Shaping a minibinder for Pyrin domain-containing protein 2

Target, Pyrin domain-containing protein 2: MASSAPLDFDLLNLLEQLNQDELSTFKALVRTLALQNELQQVSPVELDQAGGKQLAEILTTRCPRDWVEVVAIQVFVKMNRAELSERVKDQLRERALKSLQANKPPSSGMTWTEKPPREDLEEILQRLEEREP

Starting binder, 79 residues: SEKEYRKKARRLFALLRKKIKKAAKNGMSPKEKRKFFRTMFREMRENGFTEEEKSALILYAVDNGIDFFEAEFEVRQSQ

Structure prediction before any mutation:
Amino acid sequence: MASSAPLDFDLLNLLEQLNQDELSTFKALVRTLALQNELQQVSPVELDQAGGKQLAEILTTRCPRDWVEVVAIQVFVKMNRAELSERVKDQLRERALKSLQANKPPSSGMTWTEKPPREDLEEILQRLEEREP
Amino acid sequence: SEKEYRKKARRLFALLRKKIKKAAKNGMSPKEKRKFFRTMFREMRENGFTEEEKSALILYAVDNGIDFFEAEFEVRQSQ
């Protein structure tokens, strides 16, 4: 049964930016990071043979989302692809802000052409802690 | 009741936030870092944390230098 719950939607895009050697490195590092049974539903042969598209599908449908996100952040750094790691972090930050921004008074400005300012993570955590779930 | 369950999750969020800060201050072996994430993931999943809450805690742990790799990287290179 395939999970329809989205990982951060761009994992496919990020993995497609890896060349074949980098993709092989990503797969090897992912295997070393299983903490429990995160890869239990993934055969080693299937993982080894996966292209970028197939790998993204495997990770998003057969592995726990929280683990995949931490793994992607850390593996991209280790592979000297920190810009891809920062893209994962930015997407997580936007997700963390999602419900907080929905309750925020709208700014008086129009839609901006540049990305909005980054909120401090400590402030985001404090606002989430104070919010009724 | 559902209200009590939500209150418990909010308290656990605050506790996890504090645990991350304490762990970063005290330092952890690579084995302890892996156990920390395993425990954190389990607690978030079992206590119904929102995706927003999970994302914030994951970022906080990573920003505080809690990662999986340092000792395993060294061991593999020596092989």
């Amino acid at each position: 049964m395939a999970s329809s719950a989205p990982l951060d939607f761009d994992l496919l895009n990020l993995l497609e930016q890896l060349n074949q050697d980098e993709l092989s490195t990503f797969k090897a590092l992912v295997r070393t990071l299983a903490l429990q049974n995160e890869l239990q539903q993934v055969s080693p042969v299937e993982l080894d043979q996966a292209g970028g598209k197939q790998l993204a599908e495997i990770l998003t449908t057969r592995c726990p989302r929280d683990w995949v996100e931490v793994v992607a952040i850390q593996v991209f750094v280790k592979m000297n692809r920190a810009e891809l790691s920062e893209r994962v972090k930015d997407q997580l930050r936007e997700r963390a802000l999602k419900s907080l921004q929905a309750n925020k008074p709208p700014s008086s400005g129009m839609t901006w052409t540049e990305k909005p300012p980054r909120e401090d993570l400590e402030e985001i955590l404090q606002r989430l802690e104070e919010r009724e779930p | 009741s559902e209200k009590e369950y939500r209150k418990k999750a909010r308290r656990l969020f605050a506790l996890l936030r504090k645990k991350i800060k304490k762990a970063a201050k005290n330092g952890m072996s690579p084995k302890e870092k892996r156990k920390f994430f395993r425990t954190m993931f389990r607690e978030m999943r079992e206590n119904g944390f929102t995706e927003e809450e999970k994302s914030a805690l994951i970022l906080y742990a990573v920003d505080n230098g809690i990662d999986f790799f340092e000792a395993e990287f060294e061991v593999r290179q020596s092989q």

The site is mostly helical. Binder helix 1 lies along target residues E122 to E129, an acidic stretch studded with leucines. Binder helix 2 and the loop after helix 3 cover a largely nonpolar patch around target L33, W67 and V70, while helix 3 meets target L92, R95 and L121. All structures and binding outcomes here are computed, not measured. Every replacement is made in the binder and judged against the baseline, the best design so far.

Is binding lower or higher after F13I? Lower, by prediction. In helix 1, F13 rests against target L125, L128 and E129, whereas isoleucine reaches only E129. The smaller side chain seems unable to span the leucines, and new contacts elsewhere, such as binder L57 with target L125, do not make up the difference.

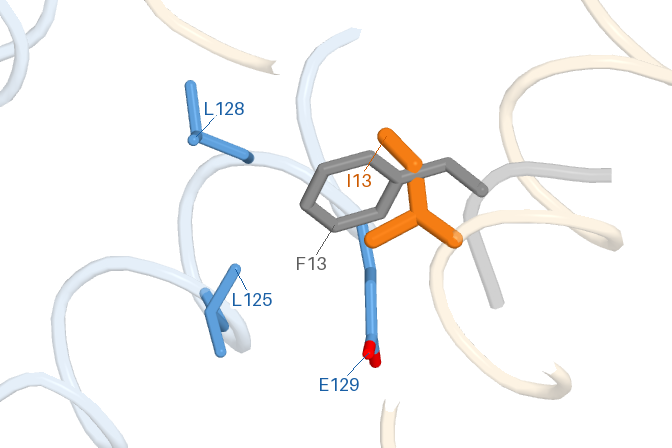
F13I beside target L125, L128 and E129, with the old side chain gray, the new one orange and target residues blue. Each close-up shows one of several predicted models, with close polar atoms joined by dashes; only those that persist from model to model count as bonds in the text.

How does R34Q alter recognition of the target? Predicted recognition is essentially unchanged. In helix 2, R34 hydrogen-bonds to the backbone of target T32 and A34 and touches L35. Glutamine keeps only the L35 contact, which suggests that those bonds add little. The starting design stays.

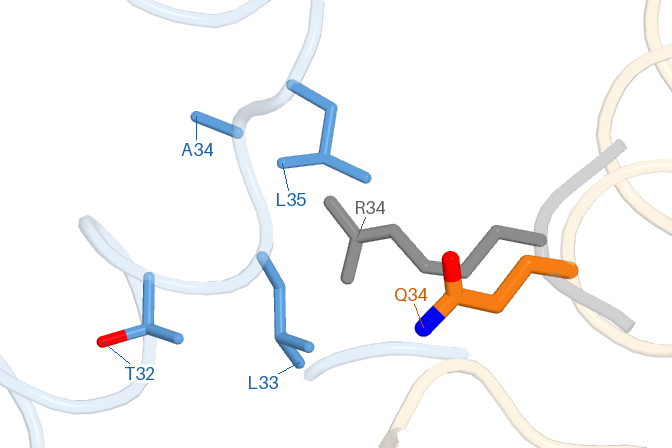
R34Q beside target T32, L33, A34 and L35.

Would the F41I+L59Q+F69M candidate be preferred over the baseline? No, the baseline is predicted to bind far better. F41 in helix 2 covers target W67 and V70, L59 in helix 3 meets target L92 and L121, and loop residue F69 nestles among target L29, L33 and V75. The candidate cannot be placed reliably on the target. Thinning these nonpolar contacts is a likely cause, though no single replacement can be blamed.

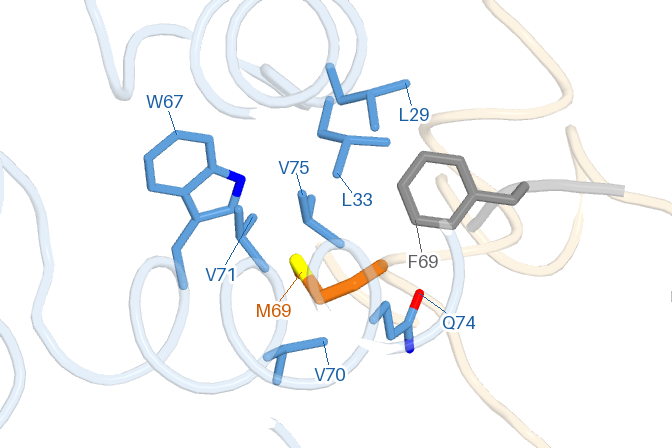
F69M laid onto the baseline pose, near target L29, L33, Q74 and V75.

Does R34E compromise recognition? No, modelled recognition is about the same, and the baseline stands. Glutamate gives up arginine's backbone hydrogen bonds and simply touches target A34. With positive, neutral and negative side chains faring alike, charge appears unimportant here.

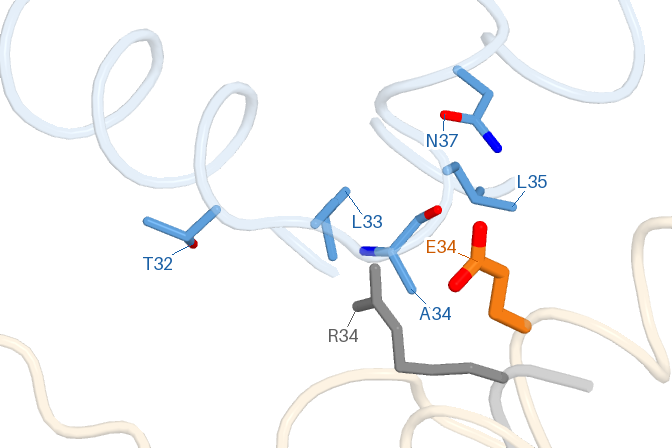
R34E beside target T32, A34, L35 and N37.

What does E51F do to affinity? It lowers the predicted affinity. In helix 3, E51 grazes target R65 and R95. Phenylalanine leans on R65, and binder S55 switches its hydrogen bond from target R95 to E69. Despite some added contacts elsewhere, an acid probably suits these arginines better than a ring does.

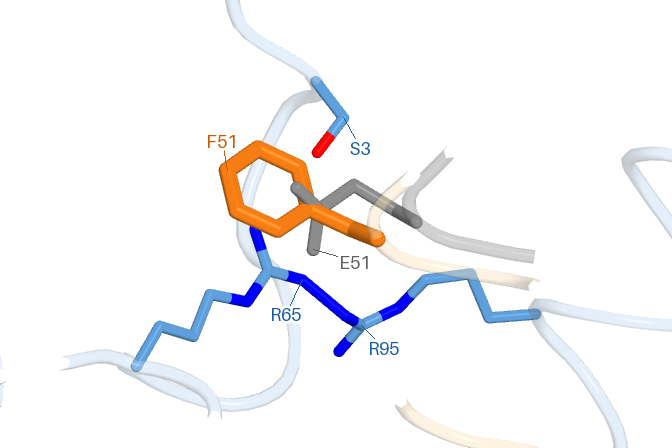
E51F beside target S3, R65 and R95.

Is binding lower or higher after S55A? Predicted binding is higher, and this candidate becomes the baseline. Serine in helix 3 touches target L92 and hydrogen-bonds to R95. Alanine loses the bond but fits against target L92, R95 and A96, while binder V62 gains contact with target I73. A small nonpolar group apparently serves this spot better than a hydroxyl, and alanine also tends to stabilise helices.

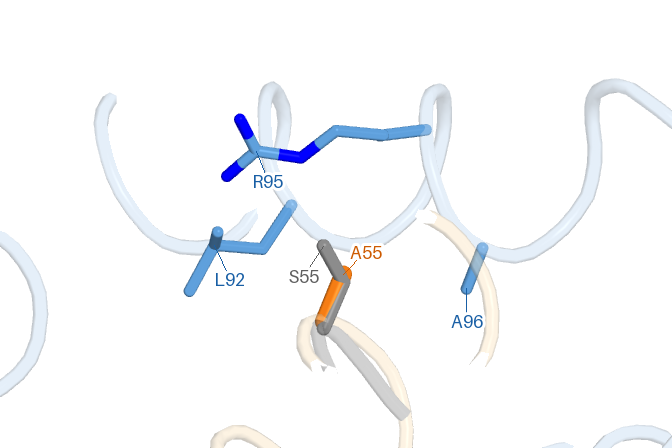
S55A beside target L92, R95 and A96.

How does F37Y+K54H+F68M alter recognition? Predicted recognition improves, so all three join S55A in the baseline. In helix 2, Y37 keeps phenylalanine's contact with target V70 and adds a hydrogen bond to Q74. In helix 3, H54 meets target D66, where lysine had no lasting partner. In the loop, M68 lets go of target V70 and V71 but retains L33 and the backbone hydrogen bond to Q74. The added contacts plausibly help, but the contributions cannot be separated.

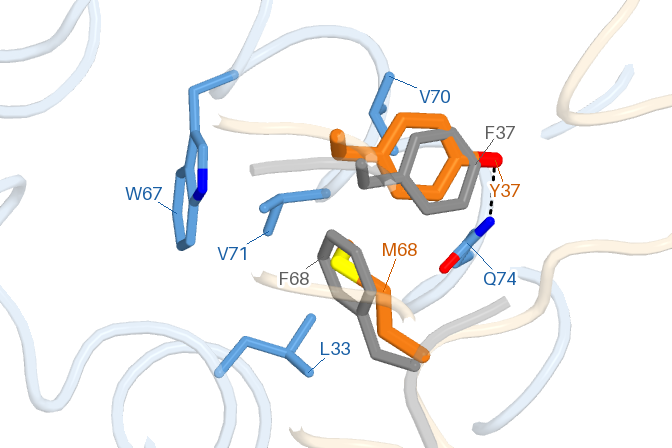
F68M and F37Y beside target L33, V70, V71 and Q74.

Would E43L be preferred for engaging the target? No, the baseline is expected to bind far better. E43 in helix 2 has no persistent contact with the target, yet the leucine candidate finds no convincing placement. The contacts do not explain this result.

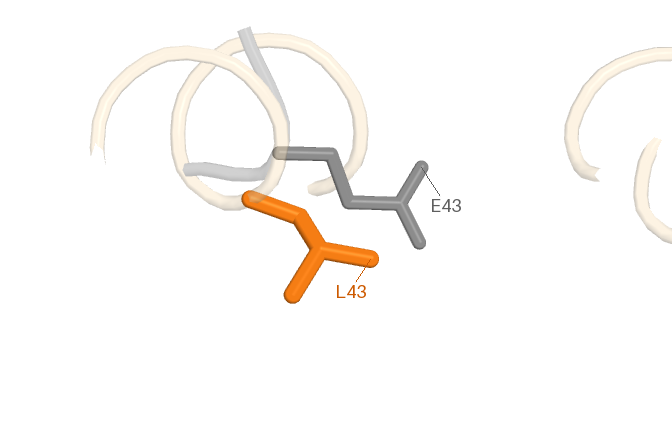
E43L laid onto the baseline pose, with no target residue close enough to draw.

Does E51N compromise recognition? Yes, severely, according to the prediction. In the current baseline, E51 forms salt bridges with target R65 and R95, and with asparagine the binding arrangement becomes uncertain. Both phenylalanine and asparagine remove the negative charge, so that charge is probably what matters.

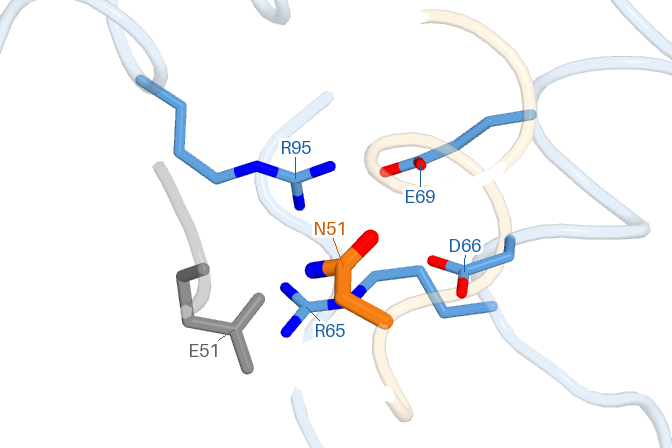
E51N laid onto the baseline pose, near target R65, D66, E69 and R95.

What does A14P+K35E+D67N do to affinity? Computed affinity falls sharply. A14 in helix 1 touches target E129, K35 in helix 2 has no regular target partner, and loop residue D67 brushes target Q74. No dependable complex emerges for the candidate. Proline may disrupt helix 1, but any of the replacements could be responsible.

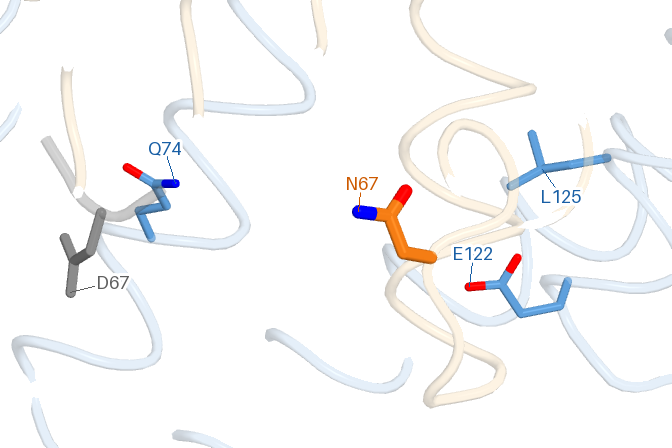
D67N laid onto the baseline pose, with target Q74, E122 and L125.

Is binding lower or higher after A14P+T39K+D67N? Much lower, as modelled. The binder shifts, position 14 leaves target E129, and position 67 leaves target Q74. Position 39 in helix 2 holds no steady contact before or after. Binder R17 also loses its hydrogen bond to the backbone of target E122, and binder Y37 slips off target V70. Sharing A14P and D67N with the previous candidate makes both suspect without isolating either.

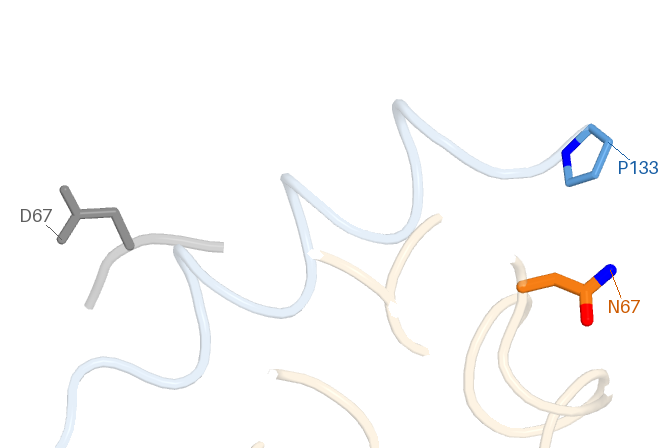
D67N with the old binder laid onto the new pose, near target P133.

How does R38A+E52I+E53L alter recognition? Predicted recognition worsens greatly. R38 in helix 2 only skims target Q36 and E38. In helix 3, E52 lies against target A96 and S99, and E53 just reaches target L128. The candidate has no well-defined position on the target. Stripping charges from the rim may disturb the binder's own surface, but these modest contacts leave the cause open.

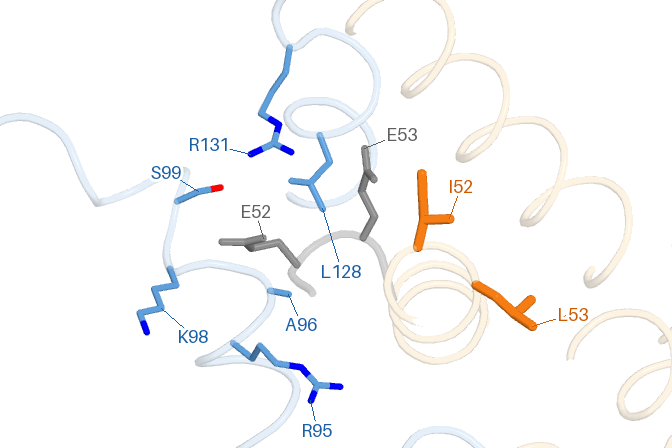
E52I and E53L laid onto the baseline pose, near target A96, S99 and L128.

Would D67N alone be preferred over the baseline? No, the baseline's predicted binding is far better. Aspartate and asparagine both merely graze target Q74, yet binder R10 and R17 lose their hydrogen bonds to the target backbone at E129, R131 and E122, and binder E51 comes near the like-charged target D8. Aspartate may act indirectly, perhaps by setting the loop's shape. This replacement could account for both earlier setbacks that include it, so the cost of A14P remains unknown.

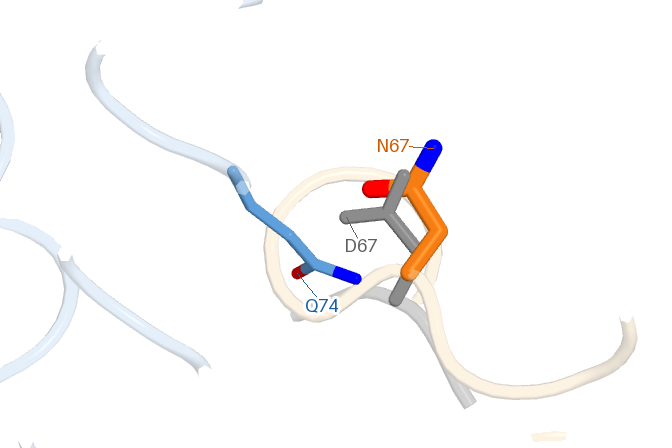
D67N beside target Q74.

Does R38F+A56D+D67W compromise recognition? Yes, modelled recognition suffers badly. The binder shifts, with F38 now against target N37 and W67, and binder W67 against target Q74 and V77, where the old side chains made only glancing contact. In helix 3, A56 sits close to target L121, L125 and L128, but aspartate keeps no stable contact, and binder F13 loses target L125. A charge beside those leucines may be costly, as may the removal of binder D67.

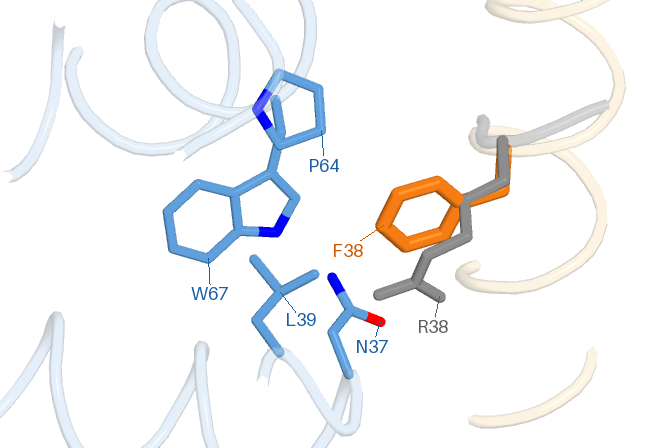
R38F with the old binder laid onto the new pose, near target N37, L39, P64 and W67.

What does K7E+I58D+I66K do to affinity? Expected affinity drops steeply. K7 in helix 1 has no consistent target partner, I58 in helix 3 rests on target D66, and the backbone of loop residue I66 hydrogen-bonds to target Q74. The candidate yields no trustworthy pose. Repulsion between the new aspartate and target D66 is a reasonable guess, although the other replacements may contribute.

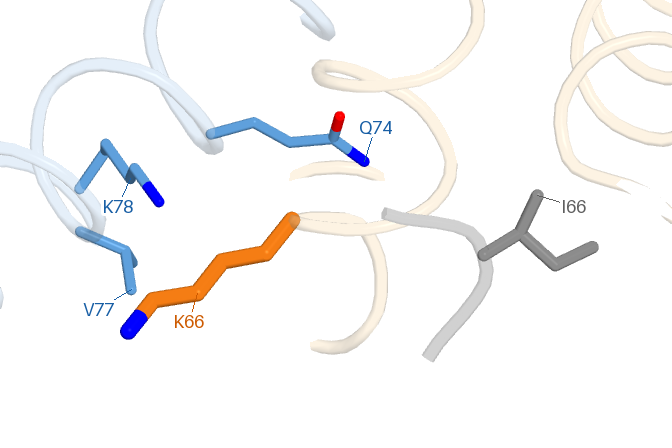
I66K laid onto the baseline pose, near target Q74, V77 and K78.

Is binding lower or higher after L59Y? Far lower, by prediction. Leucine fits among target K89, R93 and L121, while the tyrosine candidate cannot be positioned with confidence. Its larger, more rigid side chain probably crowds this space.

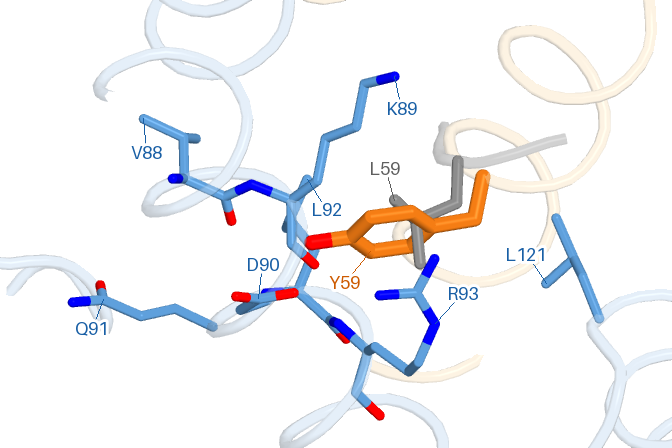
L59Y laid onto the baseline pose, near target K89, L92, R93 and L121.

The best design overall carries F37Y+K54H+S55A+F68M and has a confidently predicted interface: SEKEYRKKARRLFALLRKKIKKAAKNGMSPKEKRKFYRTMFREMRENGFTEEEHAALILYAVDNGIDMFEAEFEVRQSQ

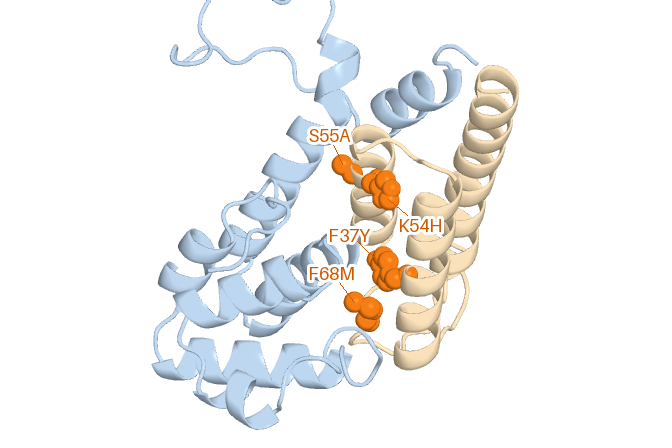
The final complex, with the target pale blue, the binder pale orange and side chains that differ from the start as orange spheres.

The predictions favor a binder that covers this target's nonpolar patches and matches the charges around them. Helix 1 does better with the aromatic F13 against target L125 and L128, and its R10 and R17 bond to the same acidic stretch. Helix 3 is best served by an acid at 51 facing target R65 and R95, a small nonpolar residue at 55, and leucine rather than tyrosine at 59. Binder Y37, H54 and M68 are favored as a set. Binder F41, I58 and F69 supply further nonpolar contact, though none is tested alone.

Binder position 34 tolerates either charge. The predictions argue against neutralising binder E51 and, less directly, against putting acids at 56 or 58. They also favor keeping binder E43 and D67, since a residue with little or no target contact can still be costly to replace.